Student: The target is an isochorismatase from Burkholderiaceae, and the binder is a nanobody.

Target sequence: MNRVTPIQHSPYTVSVYPIEQEPGLWFATYMIAEYRNGAERIVANVAMRHDTHRSEARARQAARRAGEHAAARLRQQ

Starting binder: QLQLVESGGGLVQAGGSMRLSCAASRNIILYALGWHRQAPGKQRELVAKIVVDFINYADSVKGRFTISRDNTKNTVYLQMNSLKVEDTAVYYCAAQRFNVEGPYWGQGTQVTVSS

This is the structural model for those sequences.
Amino acid sequence: MNRVTPIQHSPYTVSVYPIEQEPGLWFATYMIAEYRNGAERIVANVAMRHDTHRSEARARQAARRAGEHAAARLRQQ
Amino acid sequence: QLQLVESGGGLVQAGGSMRLSCAASRNIILYALGWHRQAPGKQRELVAKIVVDFINYADSVKGRFTISRDNTKNTVYLQMNSLKVEDTAVYYCAAQRFNVEGPYWGQGTQVTVSS
């Protein structure tokens, strides 16, 4: 339910991957995939290892924000 | 839809080794991948997980089991060494892209460890 209303068609999809490095300490990775000609390819893969959080949800949110910001820059070019 | 099919299970004596494979119907590079297991009468438990370059194992299998993947073959593996009777379970492959799709599960492969 936290996803924004459907964005205009974009070839870029942001995936986030929360990782519990140790109990109670989370970070996340974001990946950006470009969809083209029926296939997806990775155009960004960023492990946010130094942006740690006490919960999965916060790590996921941080990576989502960073990933969507990066994807927005890709759409401008 | 991502389809996952496990294989490689069977009967093995305690102390033996076995390798499980999980074939995916399309590219898995964008997925968090894992192996879970469920013994009769117990809850399904995480065995091993690989996300990007980060790997986690359940304490009960550390040092004995190894998860790996081959993105060119769309396959994830679980190498199981020094098997114990308590490793007997149905093993399931799982894949997920958070905020996009999944989780997807295979139908499972039986591993039976006899003493």

What does the site look like?

Tutor: It lies mostly on the target's strands, including S15 to Y17, I19, M31 and E40 to I42, with R60 and R64 contributed by a helix. Numbering runs sequentially along each chain, without an antibody scheme. Every structure and binding outcome here is computed rather than measured. The starting binder, our first baseline, has no reliable placement on the target.

Student: Does F98->L, in CDR3, make it a weaker binder?

Tutor: Yes, it is predicted to be weaker. Neither version settles into a credible pose, so contacts cannot say why. F98 stays.

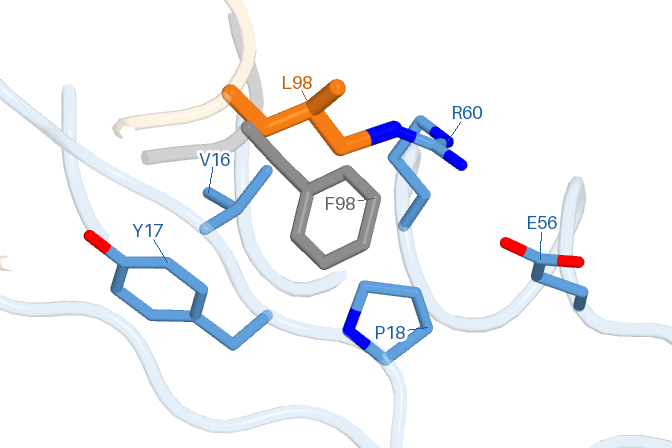
Binder F98->L near target V16, Y17 and R60, with the old side chain gray, the new one orange and target residues blue. Each close-up shows one of several predicted models, with close polar atoms joined by dashes; a bond that most other predictions lack is treated as absent in the text.

Student: Is the binder improved by I29->G in CDR1 with N99->D in CDR3?

Tutor: The prediction says so, and this becomes the baseline. A defined pose emerges: binder D99 pairs backbone to backbone with target V16 and forms a salt bridge with target R64, which neutral asparagine cannot do. Binder G29 only grazes target M31 and I42. The new charge plausibly helps, though neither replacement is tested alone.

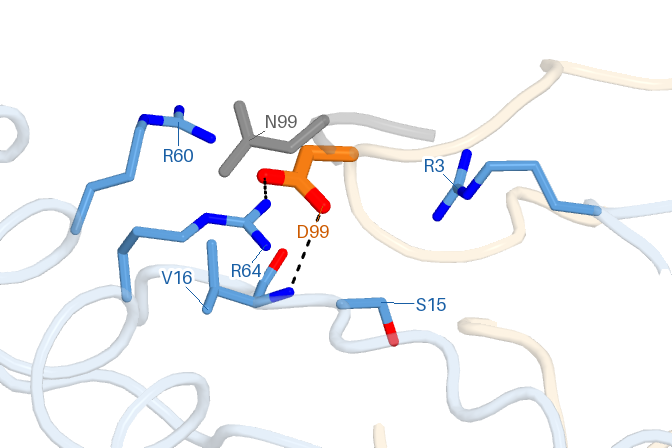
Binder N99->D with target S15, V16, R60 and R64.

Student: Does the design with F54->T and N56->K, both in CDR2, bind more tightly than the baseline?

Tutor: Yes, modelled binding is tighter, and both carry forward. Binder T54 rests against target I19, as the phenylalanine did, while K56 reaches the backbone of target E20 with a new hydrogen bond. Neighbouring contacts rearrange too, with binder L30 gaining a backbone hydrogen bond to target Y17, so the lysine's reach may be only part of the reason.

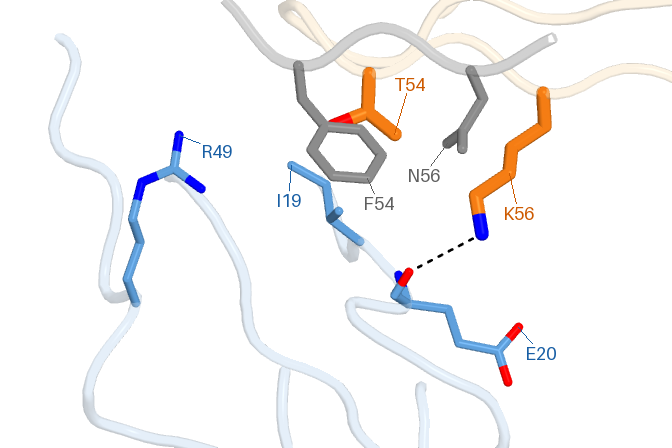
Binder F54->T and N56->K with target I19, E20 and R49.

Student: Are V51->Y in CDR2 and V100->I in CDR3 likely to make it stickier?

Tutor: No, it is predicted to be far less sticky, so both are dropped. Binder V51 lies against target Y17 and I19, and V100 against target T13 and S15. With larger side chains there is no dependable pose, perhaps because one or both crowd the strand.

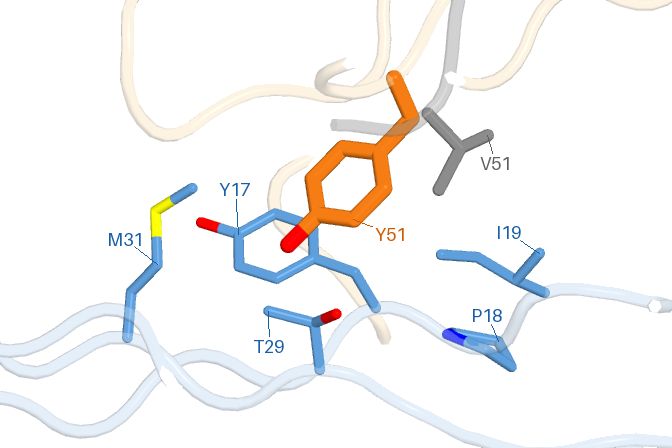
Binder V51->Y, laid onto the earlier pose, with target Y17, I19, T29 and M31.

Student: Do T54->H in CDR2 and R97->G in CDR3 weaken binding?

Tutor: Yes, greatly in the prediction, and the baseline stands. Binder R97 hydrogen-bonds to target S15 and pairs its charge with target E40; glycine has no side chain for either job. Histidine may also fit poorly against target I19. The pose becomes uncertain, and either replacement could be responsible.

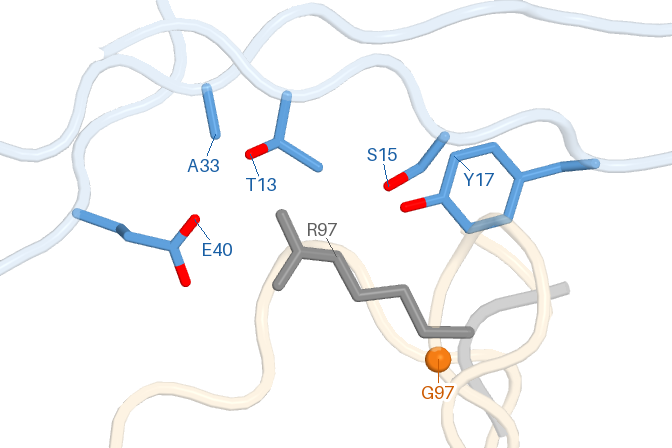
Binder R97->G, laid onto the earlier pose, with target S15, Y17 and E40.

Student: Is L30->F, in CDR1, an improvement?

Tutor: It appears not; computed binding worsens, and L30 stays. The phenylalanine keeps the backbone hydrogen bond to target Y17 and the packing against target E40 and I42, while adding target A33 and R41. These contacts do not explain the decline: touching more need not mean fitting better.

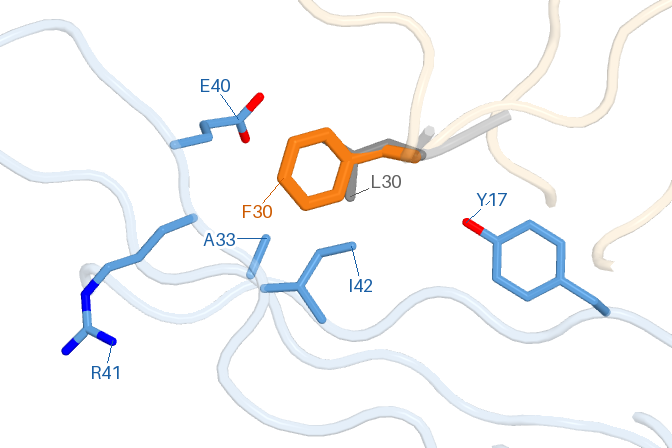
Binder L30->F with target Y17, A33, E40, R41 and I42.

Student: Does A32->F in CDR1 with K56->H in CDR2 give tighter binding?

Tutor: No, predicted binding is much weaker, and neither is kept. Binder A32 just brushes target Y17, so there may be little room for a ring. Histidine, being shorter than lysine, may also miss the backbone of target E20. No trustworthy pose remains to distinguish these explanations.

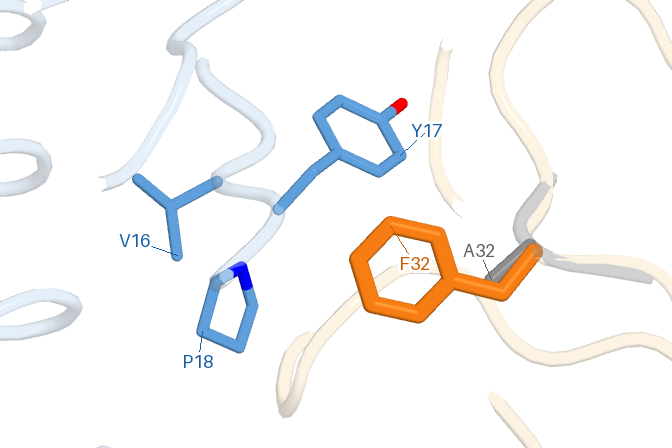
Binder A32->F, laid onto the earlier pose, with target V16, Y17 and P18.

Student: Is P103->L, in CDR3, likely to make the binder stickier?

Tutor: Yes, it is expected to be stickier, and it becomes the baseline. Neither side chain steadily touches the target, but the pose shifts. Binder A32 and K49 now engage target Y17, binder L30 loses its hydrogen bond there, and binder V52 moves from target Y17 and I19 to N45. Removing proline's backbone restraint may let the loop settle differently.

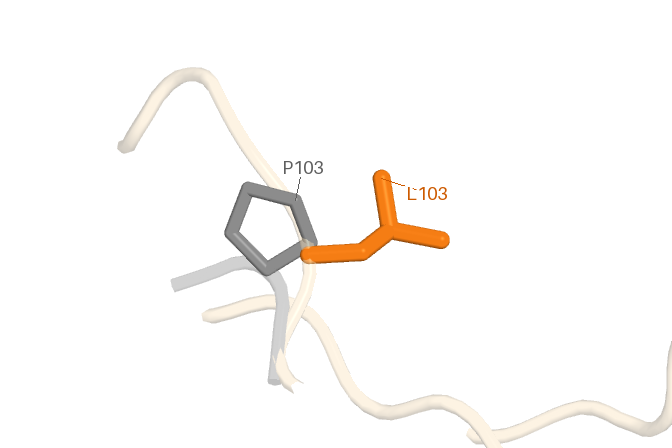
Binder P103->L, with the old binder laid onto the new pose and no target residue close enough to draw.

Student: Does Q96->Y, in CDR3, make it a weaker binder?

Tutor: Yes, far weaker by prediction, so Q96 stays. The glutamine both hydrogen-bonds to target Y17 and leans against it. With tyrosine the binder has no convincing placement, suggesting that a bulky ring cannot reproduce the slender amide's fit.

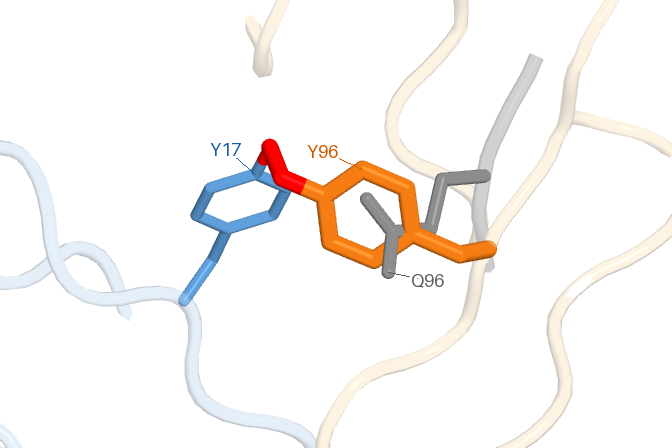
Binder Q96->Y with target Y17.

Student: Is the present baseline improved by L30->F?

Tutor: It appears so in the prediction, and F30 is adopted. Leucine contacts target E40 and I42, and the ring extends this to target R41. The same replacement hurt before P103->L, so the shifted pose, in which this position no longer bonds to target Y17, may accommodate the ring better.

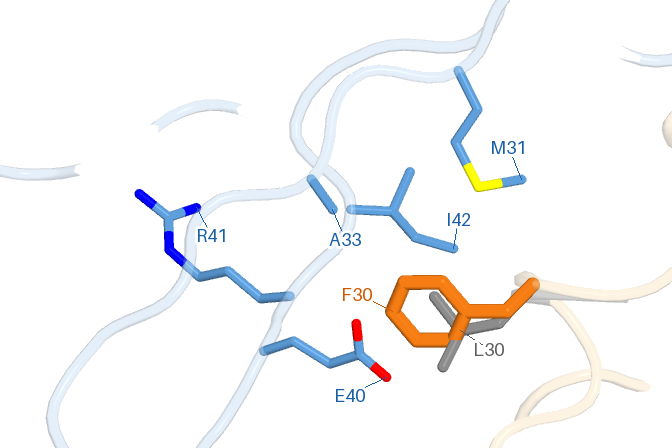
Binder L30->F with target M31, E40, R41 and I42.

Student: Does the CDR3 pair Q96->I and F98->N bind more tightly than the baseline?

Tutor: No, modelled binding is far weaker, and both are discarded. Binder I96 loses the hydrogen bond to target Y17. Binder F98 spans target S15, V16, Y17, T29 and M31, whereas N98 packs only against Y17. The asparagine makes new hydrogen bonds, but binder D99 loses its backbone pairing with target V16 and a salt bridge with target R60. The gains apparently cannot cover the losses.

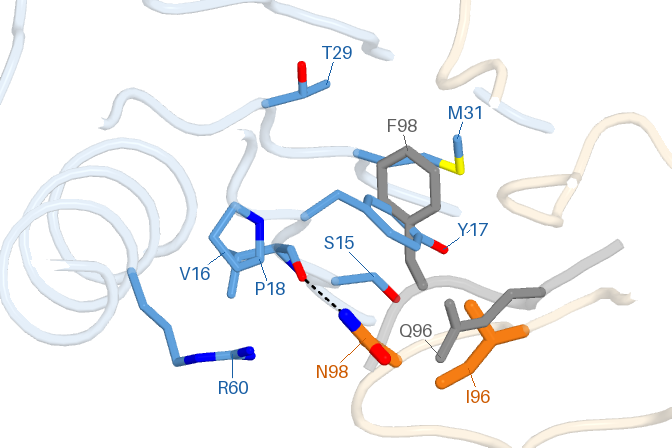
Binder F98->N and Q96->I with target S15, V16, Y17, T29 and M31.

Student: Are F30->M in CDR1 and V51->L in CDR2 likely to add stickiness?

Tutor: No, the design is expected to be much less sticky and is set aside. Binder F30 covers target E40 to I42, and V51 meets target Y17 and I19. Both replacements remain hydrophobic, yet no clear pose survives, which suggests that shape matters at one position or both.

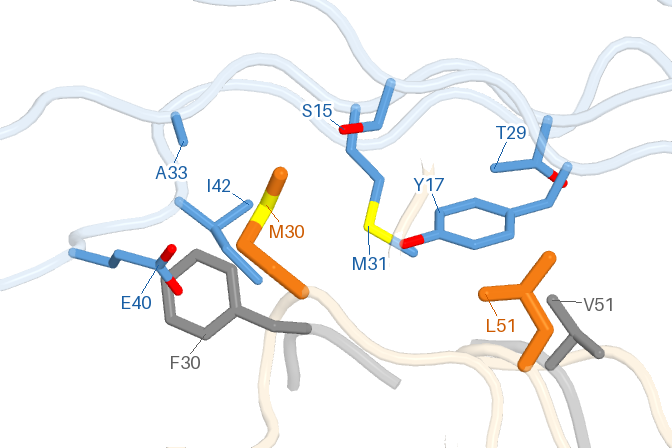
Binder F30->M and V51->L with target Y17, M31, E40 and I42.

Student: Do F98->Y and D99->E, in CDR3, weaken the binder?

Tutor: Yes, predicted binding falls sharply, so the baseline holds. Tyrosine adds a hydroxyl to a ring packed among target residues such as T29 and M31. Glutamate keeps the charge that suits target R60 and R64 but carries it one carbon farther out. Either modest change might be what unsettles the pose.

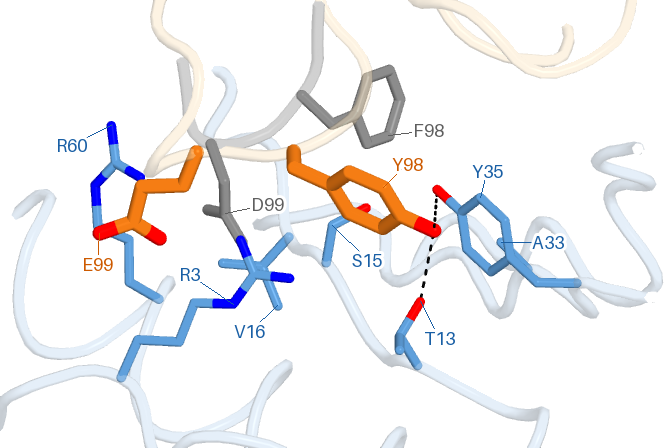
Binder F98->Y and D99->E with target S15, V16 and R60.

Student: Does Q96->L with D99->Y, in the same loop, improve matters?

Tutor: It appears not; computed binding is far worse, and neither is retained. Leucine cannot make glutamine's hydrogen bond to target Y17, and tyrosine has no charge for target R60 and R64. Losing these polar links could explain why the placement becomes unreliable.

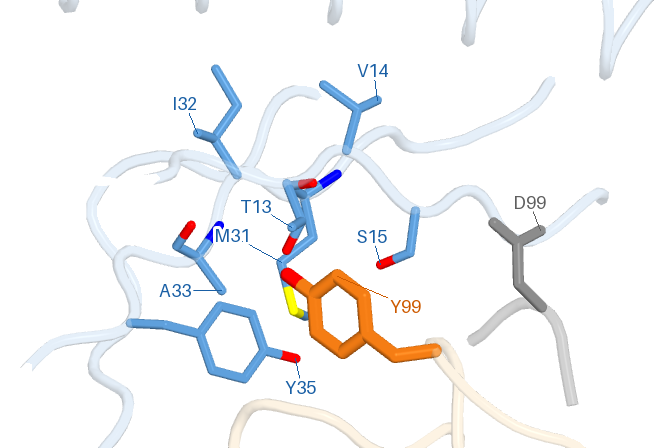
Binder D99->Y, laid onto the earlier pose, with target T13, V14, S15 and M31.

Student: Does the design with I55->T in CDR2 and E101->P in CDR3 bind more tightly?

Tutor: Yes, it is predicted to, and it becomes the baseline. Neither position has a lasting target contact before or after, so contacts offer no explanation. Proline might stiffen CDR3, or threonine might better suit an exposed spot.

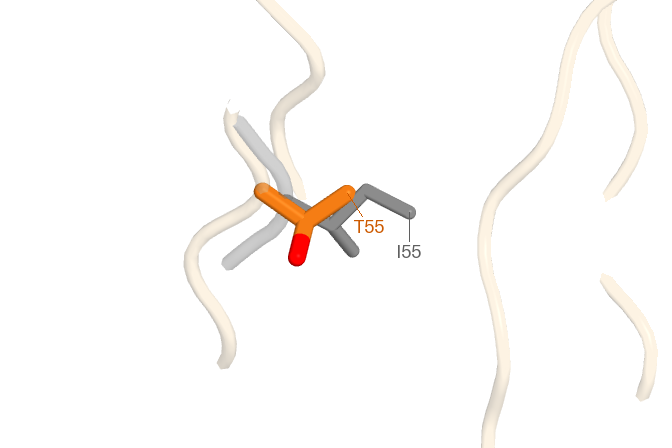
Binder I55->T, with no target residue close enough to draw.

Student: Are F30->W and V51->L likely to make it stickier?

Tutor: No, it is modelled as far less sticky, and both are dropped. Binder F30 now lies against target M31 as well as E40 to I42, and V51 against target Y17. The larger pair finds no secure pose, possibly through crowding. V51->L appears in two losing designs, but never alone.

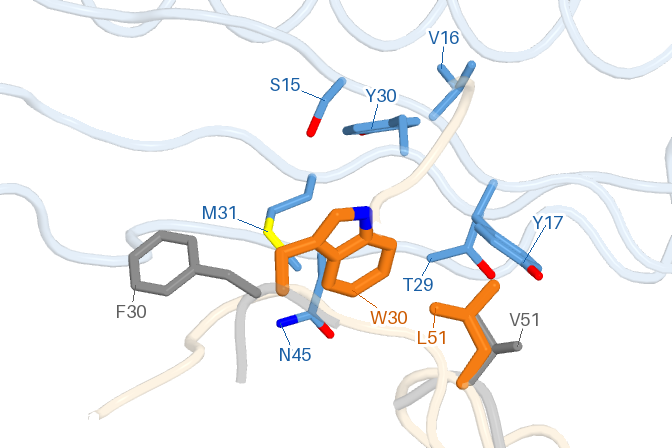
Binder F30->W and V51->L, laid onto the earlier pose, with target Y17, T29, M31 and N45.

Student: Do V52->G in CDR2 and F98->T in CDR3 make binding weaker?

Tutor: Yes, much weaker in the prediction, leaving the baseline unchanged. Glycine removes the side chain that meets target N45, and threonine is probably too small to span the target from S15 across to M31. No well-defined pose remains.

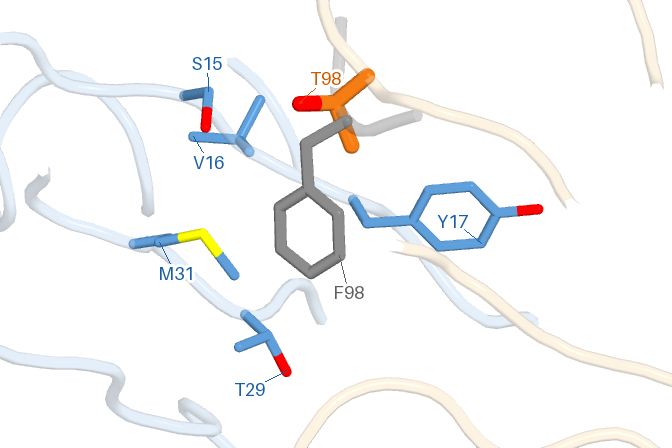
Binder F98->T, laid onto the earlier pose, with target S15, V16, Y17, T29 and M31.

Student: Is the binder improved by F30->M with D99->N?

Tutor: It appears not; predicted binding worsens greatly, and neither is kept. Methionine gives up the flat ring against target M31 and I42, while asparagine keeps aspartate's size without its salt bridges to target R60 and R64. Either loss might account for the doubtful pose.

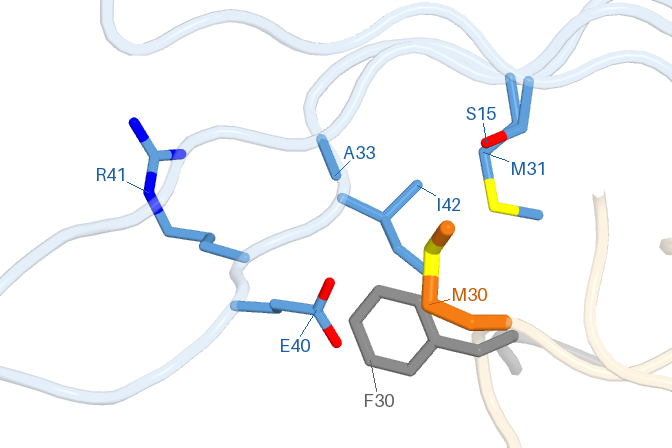
Binder F30->M with target M31, E40, R41 and I42.

Student: Which design is best overall?

Tutor: The one carrying I29->G, L30->F, F54->T, I55->T, N56->K, N99->D, E101->P and P103->L. It is predicted to bind far better than the start, with a confidently modelled interface.

Final binder: QLQLVESGGGLVQAGGSMRLSCAASRNIGFYALGWHRQAPGKQRELVAKIVVDTTKYADSVKGRFTISRDNTKNTVYLQMNSLKVEDTAVYYCAAQRFDVPGLYWGQGTQVTVSS

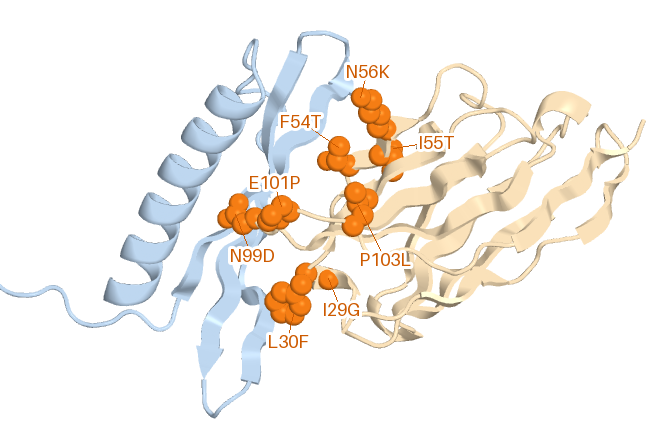
The whole final complex, with the target pale blue, the binder pale orange and side chains that differ from the start as orange spheres.

Student: What does this target want from a binder?

Tutor: The predictions favor a CDR3 that follows the target's S15 to Y17 strand. It needs an amide at 96 to hydrogen-bond with target Y17, a positive charge at 97 for target E40, and phenylalanine at 98 reaching across to target T29 and M31. Aspartate at 99 pairs with the backbone of target V16 and meets target R60 and R64.

Around that core, they favor phenylalanine at binder 30 against target M31 and I42, though only in the pose that follows P103->L. Compact binder A32 and V51 flank target Y17, and V52 meets target N45. Binder T54 and K56 rest on target I19 and hydrogen-bond to target R49 and the E20 backbone, respectively.

They disfavor added bulk around target Y17, removal of the CDR3 charges at 97 and 99, and even similar-looking substitutes in the core, although most of that evidence comes from paired replacements. Loop positions that do not touch the target are worth varying, and a replacement that loses in one pose can merit another try in the next.